Scientist: How does a small protein grip a site that pairs an exposed, arginine-rich strand edge with a greasy patch of helices?

Colleague: That is the problem posed by this MaoC family dehydratase from an unclassified Saccharopolyspora. The edge offers backbone hydrogen bonds and positive charge, while the patch offers nonpolar surface. Every structure and binding effect here is computed, with nothing measured.

Scientist: The target sequence is: MTEAGEQLPEHRIGPVSAEKMKTMSALMRDANPIHFDESAVRALGLGERVINQGPLNQAYVLDMLSRWAGGADRVRGVRLRYLGTVFAGDHLCARGTVREVADEEGRRVAICDVQLDVLGGRTVLSGTATVLLEENR

The starting minibinder, our first lead, is: MKILDDLEVEAAFDDGVLDIYIKLKSPMTRRQWLLITFVAYAAAFENGLTDDKDPFDSERMKKVFKAMLAED

This is the structural model for those sequences.
């Protein structure tokens, strides 16, 4: 049975792909040049490499939760603070811990503390997630 | 915003830090999660902390959301 203190399986990502960033910018019609133009990143004083979209960073945490829970459809909520920048070429690790198990409208949910870290660096996302537990969990 | 009856979304900047809250009562696919997050993220940047607009009220964002969710 799922209990408070249980650690979720880590989810490692990387190297973060500059080509996927370009594709995502096109799909979302996100014209912010920091996602595809290194000269723009340098001109703004933000670094040397293109910068990943924040929602993609969140998707890595969602993927950790989804693998643990048995599907993305079991992730029922998040509250996340966007604390930092992910550059193309970074290696990341999503981590989580069960804070508590609660009853929500007659169903068991795990409230998880979650984060996304740049390996050898800083935490770039932090917050909580609510995950609907399978009947046998 | 209530695109779906059971969807709550909040996006705000607090001292330069973006805070996004999403709560669902209905199941969503990974693709739908990604799209909802992008809309919330973009709306926060378009509206800023001093803008009272509903983040999903933009016709542009609604069109992007619908296009990304469209299936054959």

What comes of giving the binder valine in place of Tyr21 and alanine in place of both Thr37 and Phe38?

Colleague: The modelled interface deteriorates sharply, leaving no reliable pose. In the lead, Tyr21 rests on target Arg79, Thr37 hydrogen-bonds to target Gln58, and Phe38 covers the patch around target Met24, Met28 and Pro55. Shrinking them together probably removes too much surface.

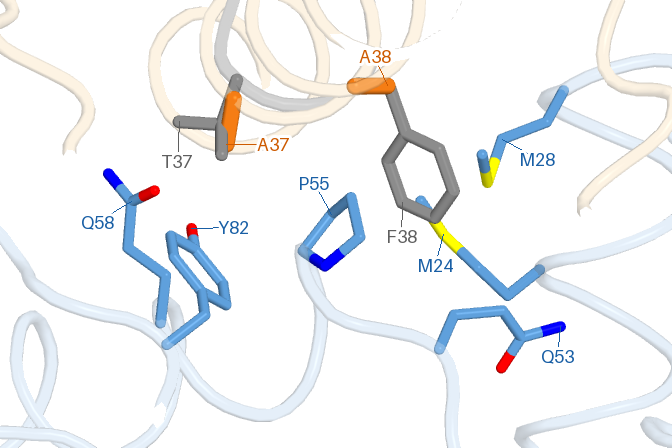
Alanine in place of Phe38 and Thr37 near target Met28, Pro55 and Gln58, with old side chains gray, new ones orange and target residues blue. Only one of the repeated predictions is pictured each time, with dashes for its possible hydrogen bonds; the description keeps to bonds found in a majority of the models.

Scientist: What about arginine in place of Leu18 and leucine in place of Pro27?

Colleague: Predicted affinity decreases steeply, and the binder's placement becomes uncertain. Leu18 lies against target Tyr82 and pairs with its backbone, while the loop residue Pro27 touches target Asp73. Arginine may suit this positive edge poorly, and losing proline may loosen the loop.

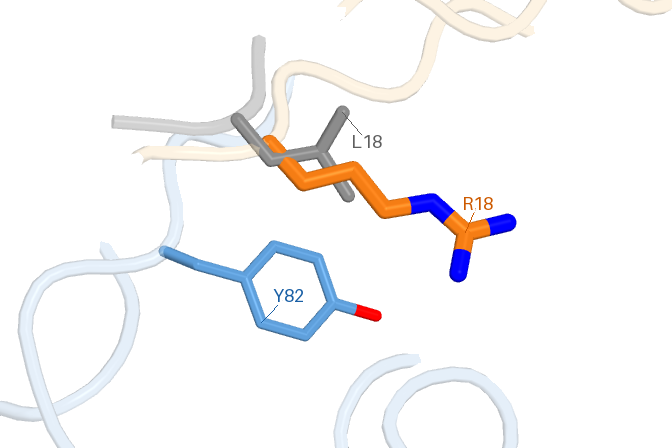
Arginine in place of Leu18, beside target Tyr82.

Scientist: Next is methionine in place of Leu24, leucine in place of Pro27 and glutamine in place of Arg60.

Colleague: That is predicted to destabilize the complex severely, with no dependable pose. Leu24 pairs with target Arg76, whereas Arg60 has no lasting target contact. The recurring proline substitution is suspect, though never isolated.

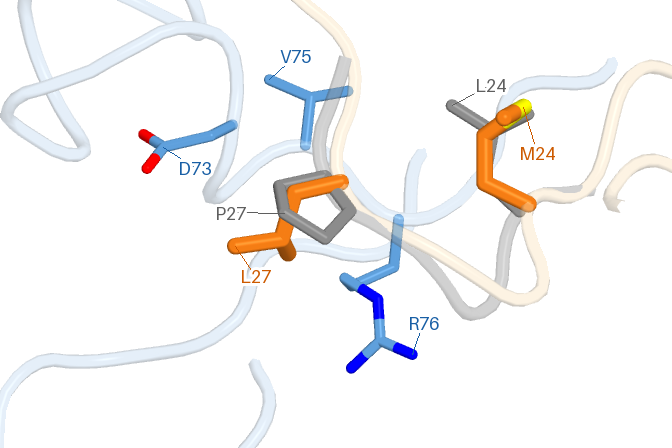
Methionine in place of Leu24 and leucine in place of Pro27, near target Asp73, Val75 and Arg76.

Scientist: And glutamate in place of Leu18, with valine in place of Met28?

Colleague: The modelled interface deteriorates greatly, and no clear arrangement emerges. The binder's Met28 normally bonds through its backbone to target Asp73, which branched valine might disturb. Alternatively, position 18 may dislike either charge beside the ring of target Tyr82.

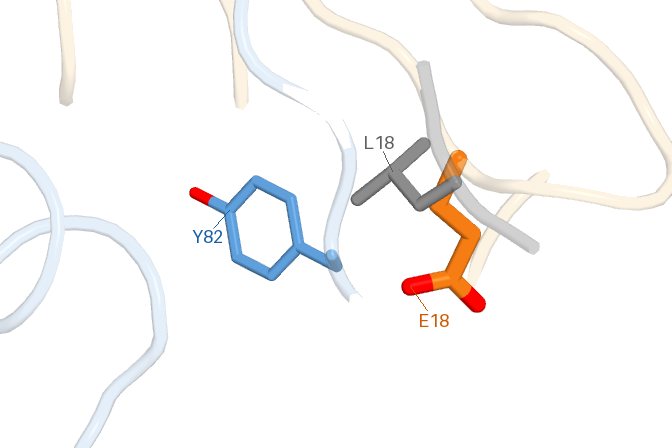
Glutamate in place of Leu18, beside target Tyr82.

Scientist: How about glutamate in place of Asp19, arginine in place of Lys23 and alanine in place of Thr37?

Colleague: Predicted affinity increases, and this becomes the current lead. Glu19 keeps the salt bridges to target Arg79 and Arg81 and, being longer, also lies along them. Arg23 gains a bridge to target Glu104. These gains may outweigh losses that include Thr37's hydrogen bond and binder Glu10's bridge to target Arg79.

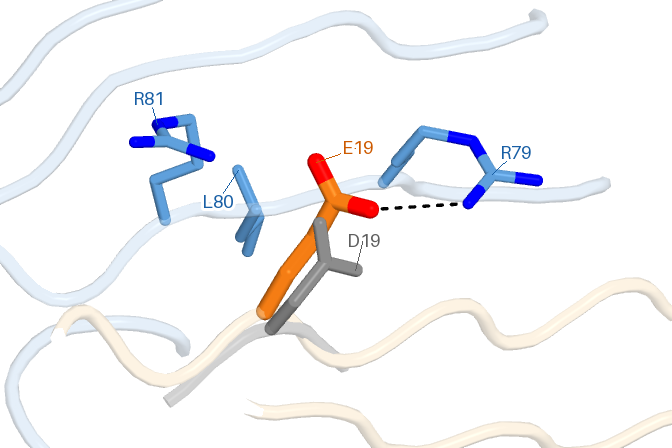
Glutamate in place of Asp19, with target Arg79, Leu80 and Arg81.

Scientist: From there, what of lysine in place of both Arg30 and Glu46, and alanine in place of Tyr41?

Colleague: A large decrease in predicted affinity follows. Lys30 preserves the salt bridge to target Asp63, and position 46 has no regular contact. Ala41 still touches target Pro55 but loses Gly54 and Tyr82, so the missing ring is the likeliest cause.

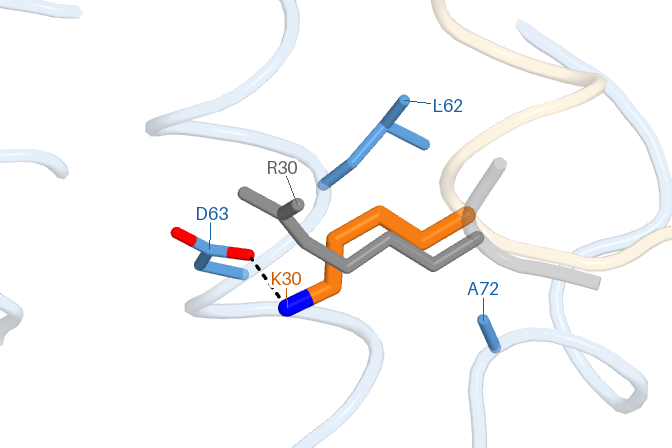
Lysine in place of Arg30, near target Leu62, Asp63 and Ala72.

Scientist: Take tryptophan in place of Glu19, valine in place of Arg23 and lysine in place of Ser26.

Colleague: These are predicted to destabilize the complex badly, leaving the pose unresolved. Neither tryptophan nor valine can make the lead's salt bridges, and lysine puts positive charge where serine grazes target Arg76. Any of that could contribute.

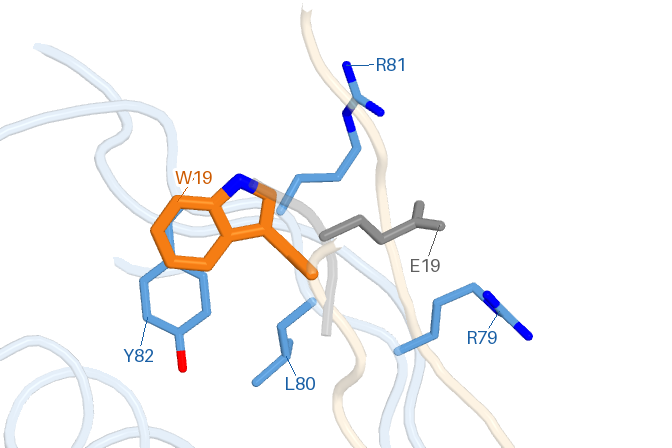
Tryptophan in place of Glu19, laid onto the earlier design's pose, near target Arg79, Arg81 and Tyr82.

Scientist: What does glutamate in place of both Asp14 and Tyr21 do?

Colleague: Predicted affinity is essentially unchanged, so the current lead stays. Glu21 leans on target Arg79 as tyrosine does, suggesting that a ring is optional there. Salt bridges from binder positions 14, 19 and 23 disappear, and the contacts don't explain why that costs so little.

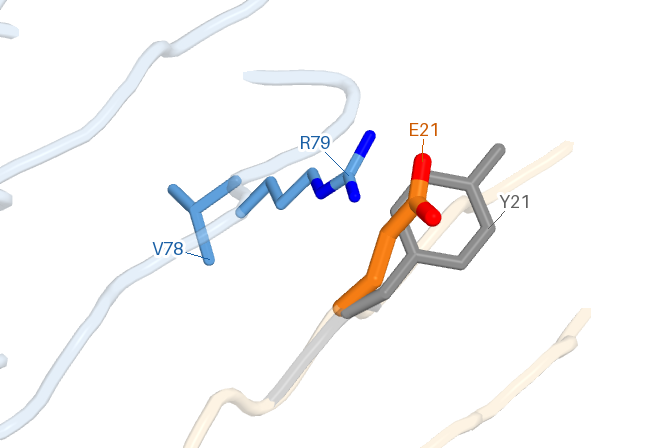
Glutamate in place of Tyr21, beside target Val78 and Arg79.

Scientist: Now tyrosine in place of Ile20, glycine in place of Tyr21 and phenylalanine in place of Leu24?

Colleague: The modelled interface deteriorates drastically, with no trustworthy pose. All belong to the pairing strand, where Ile20 bonds to target Leu80 and Leu24 to target Arg76. Flexible glycine may weaken the strand, and the new rings may crowd it.

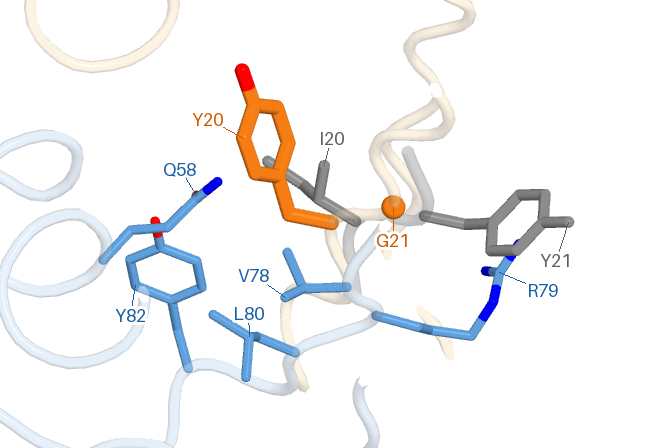
Tyrosine in place of Ile20 and glycine in place of Tyr21, near target Arg79, Leu80 and Tyr82.

Scientist: What about valine in place of Leu7 and glutamine in place of Asp54?

Colleague: The pair is predicted to stabilize the complex and is carried forward. Neither position holds a contact with the target, so the effect is presumably indirect. Binder Leu24 now settles against target Arg76 and binder Met68 against target Met28, although Arg23 loses its bridge and binder Lys53 approaches the like-charged target Arg79.

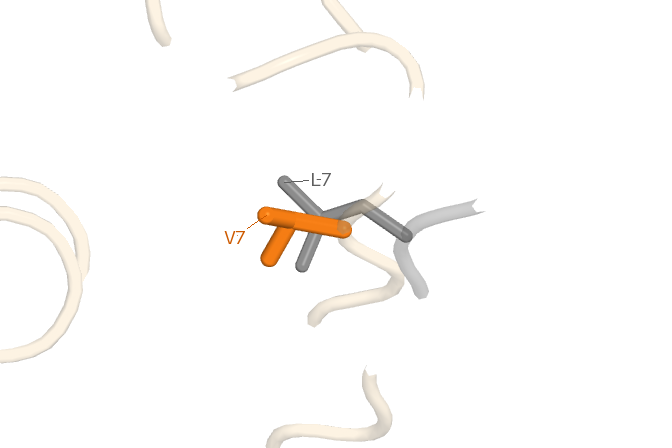
Valine in place of Leu7, with no target residue close enough to draw.

Scientist: Suppose we have methionine in place of Leu18, valine in place of Ile20 and alanine in place of Leu35.

Colleague: Predicted affinity decreases. Met18 and Val20 keep the backbone pairing and still meet target Tyr82, but Ala35 loses a faint contact with target Met28, and binder Leu69 leaves that methionine too. Thinner nonpolar coverage may be responsible.

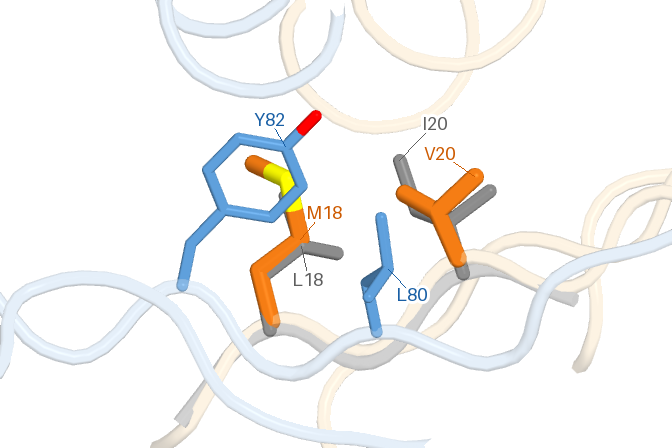
Valine in place of Ile20 and methionine in place of Leu18, beside target Leu80 and Tyr82.

Scientist: And alanine in place of Val17, asparagine in place of Pro55 and threonine in place of Arg60?

Colleague: The modelled interface improves, giving a new current lead. Ala17 only brushes target Arg81, where valine presses against it, and binder Asp14 gains a backbone hydrogen bond to that arginine, though Glu19 loses its bridge there. Positions 55 and 60 make no stable target contact, but binder Lys53's unfavorable approach to target Arg79 disappears. No single substitution can take the credit.

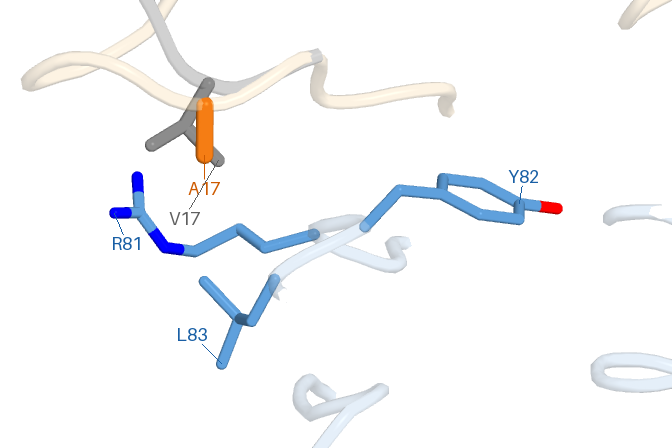
Alanine in place of Val17, near target Arg81, Tyr82 and Leu83.

Scientist: How does it fare with leucine in place of Ala17, tyrosine in place of Glu19 and methionine in place of Phe38?

Colleague: The modelled interface deteriorates. Leu17 adds no contact, and Tyr19 trades the salt bridge with target Arg79 for a hydrogen bond. Met38 stays on the patch but misses target Gln53 and Leu56, perhaps because a slender chain covers less than a ring. Binder Asp14's backbone bond also goes.

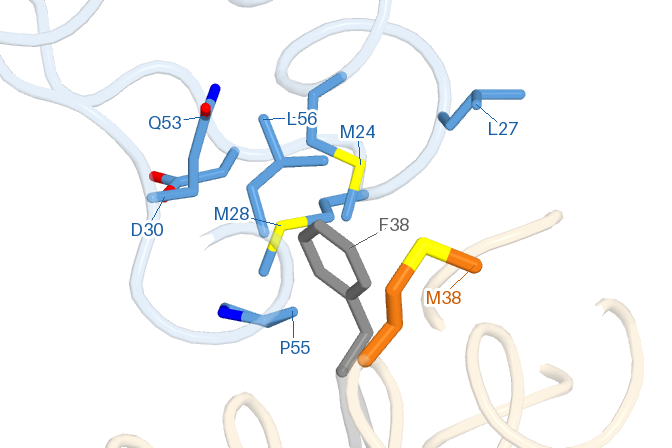
Methionine in place of Phe38, among target Met24, Met28, Gln53, Pro55 and Leu56.

Scientist: Consider serine in place of Asp14, alanine in place of Phe38 and leucine in place of Tyr41.

Colleague: Together they are predicted to destabilize the complex. Ser14 hydrogen-bonds to target Arg81 but forfeits the salt bridge, while Leu41 retains tyrosine's partners. Ala38 gives up target Met24, Gln53 and Leu56, which again suggests that this position needs bulk.

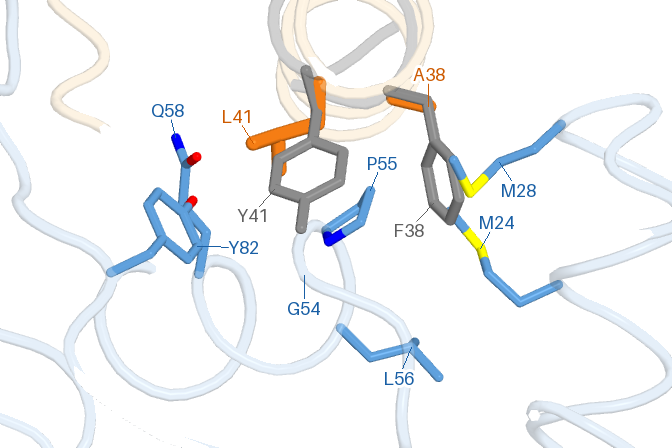
Alanine in place of Phe38 and leucine in place of Tyr41, near target Met24, Met28, Pro55 and Tyr82.

Scientist: What happens with methionine in place of Ile22, glutamate in place of Pro27 and histidine in place of Ala37?

Colleague: Predicted affinity decreases heavily, and the docking is no longer convincing. Ile22 pairs with target Val78, a strand role that favors branched residues. Histidine may not fit where alanine meets target Pro55, and glutamate could repel target Asp73.

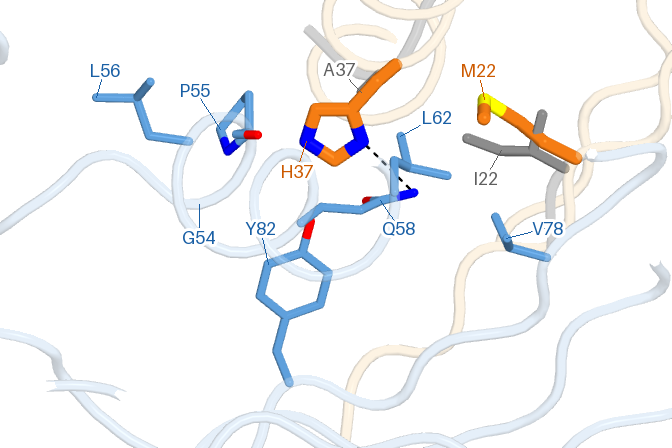
Histidine in place of Ala37 and methionine in place of Ile22, near target Pro55, Gln58 and Val78.

Scientist: And serine in place of Leu24, with tyrosine in place of Lys63?

Colleague: Here the modelled interface deteriorates. Ser24 keeps the backbone bond to target Arg76 but no longer lies against it, and binder Trp33 loses its hydrogen bond to target Val75. New contacts elsewhere apparently fail to compensate. Tyr63 has no persistent target partner, so serine seems the likelier cause.

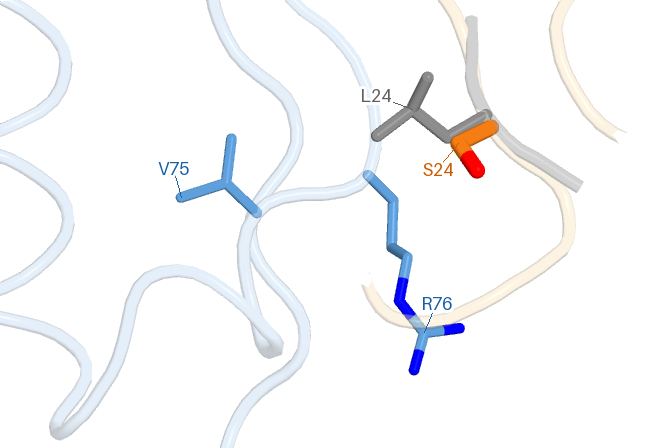
Serine in place of Leu24, beside target Val75 and Arg76.

Scientist: What about methionine in place of Arg23 and lysine in place of Phe38?

Colleague: Predicted affinity decreases. Met23 sits more closely against target Arg76 and Gly77, but Lys38 keeps only target Met28, touching it and hydrogen-bonding to its backbone. A charged chain probably covers this greasy patch poorly.

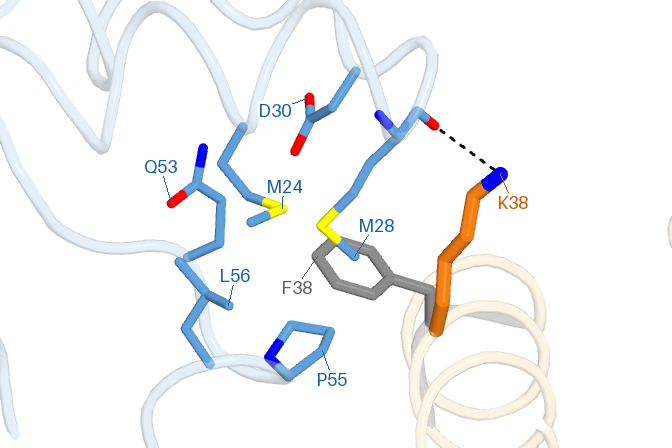
Lysine in place of Phe38, near target Met24, Met28, Pro55 and Leu56.

Scientist: Which design comes out best overall?

Colleague: The lead from round twelve, whose modelled interface is confident and greatly improved over the start. It carries Val7, Ala17, Glu19, Arg23, Ala37, Gln54, Asn55 and Thr60.

Its sequence is: MKILDDVEVEAAFDDGALEIYIRLKSPMTRRQWLLIAFVAYAAAFENGLTDDKQNFDSETMKKVFKAMLAED

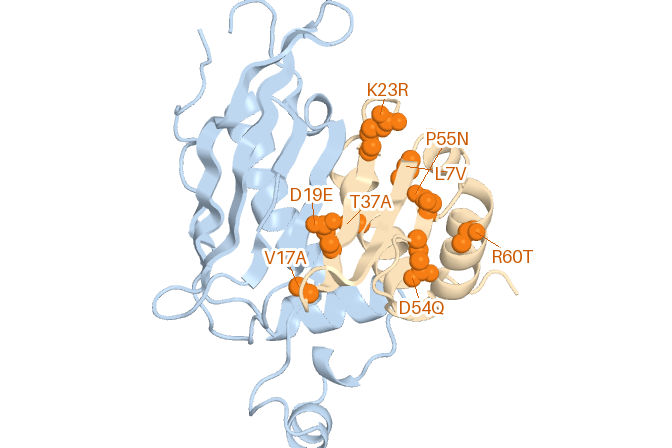
The whole final complex, with the target pale blue, the binder pale orange and side chains that differ from the start as orange spheres.

Scientist: So what does this target want from a binder?

Colleague: The predictions favor a strand whose positions 18, 20, 22 and 24 pair with the target's edge from Tyr82 to Arg76, using aliphatic side chains. Beside it, the binder's acidic Asp14 and Glu19 meet target Arg81 and Arg79, and its Pro27 and Met28 hold the loop against target Asp73.

On the binder's helix, they favor a positive residue at 30 facing target Asp63, Trp33 against target Leu62 and Val78, a small residue at 37, and large side chains at 38 and 41 around target Pro55, especially phenylalanine at 38.

They disfavor charge at binder positions 18 and 38, glycine in the pairing strand, replacing Pro27, and shrinking Leu24, Phe38 or Tyr41. Since the substitutions always come in groups, each of these preferences remains an inference.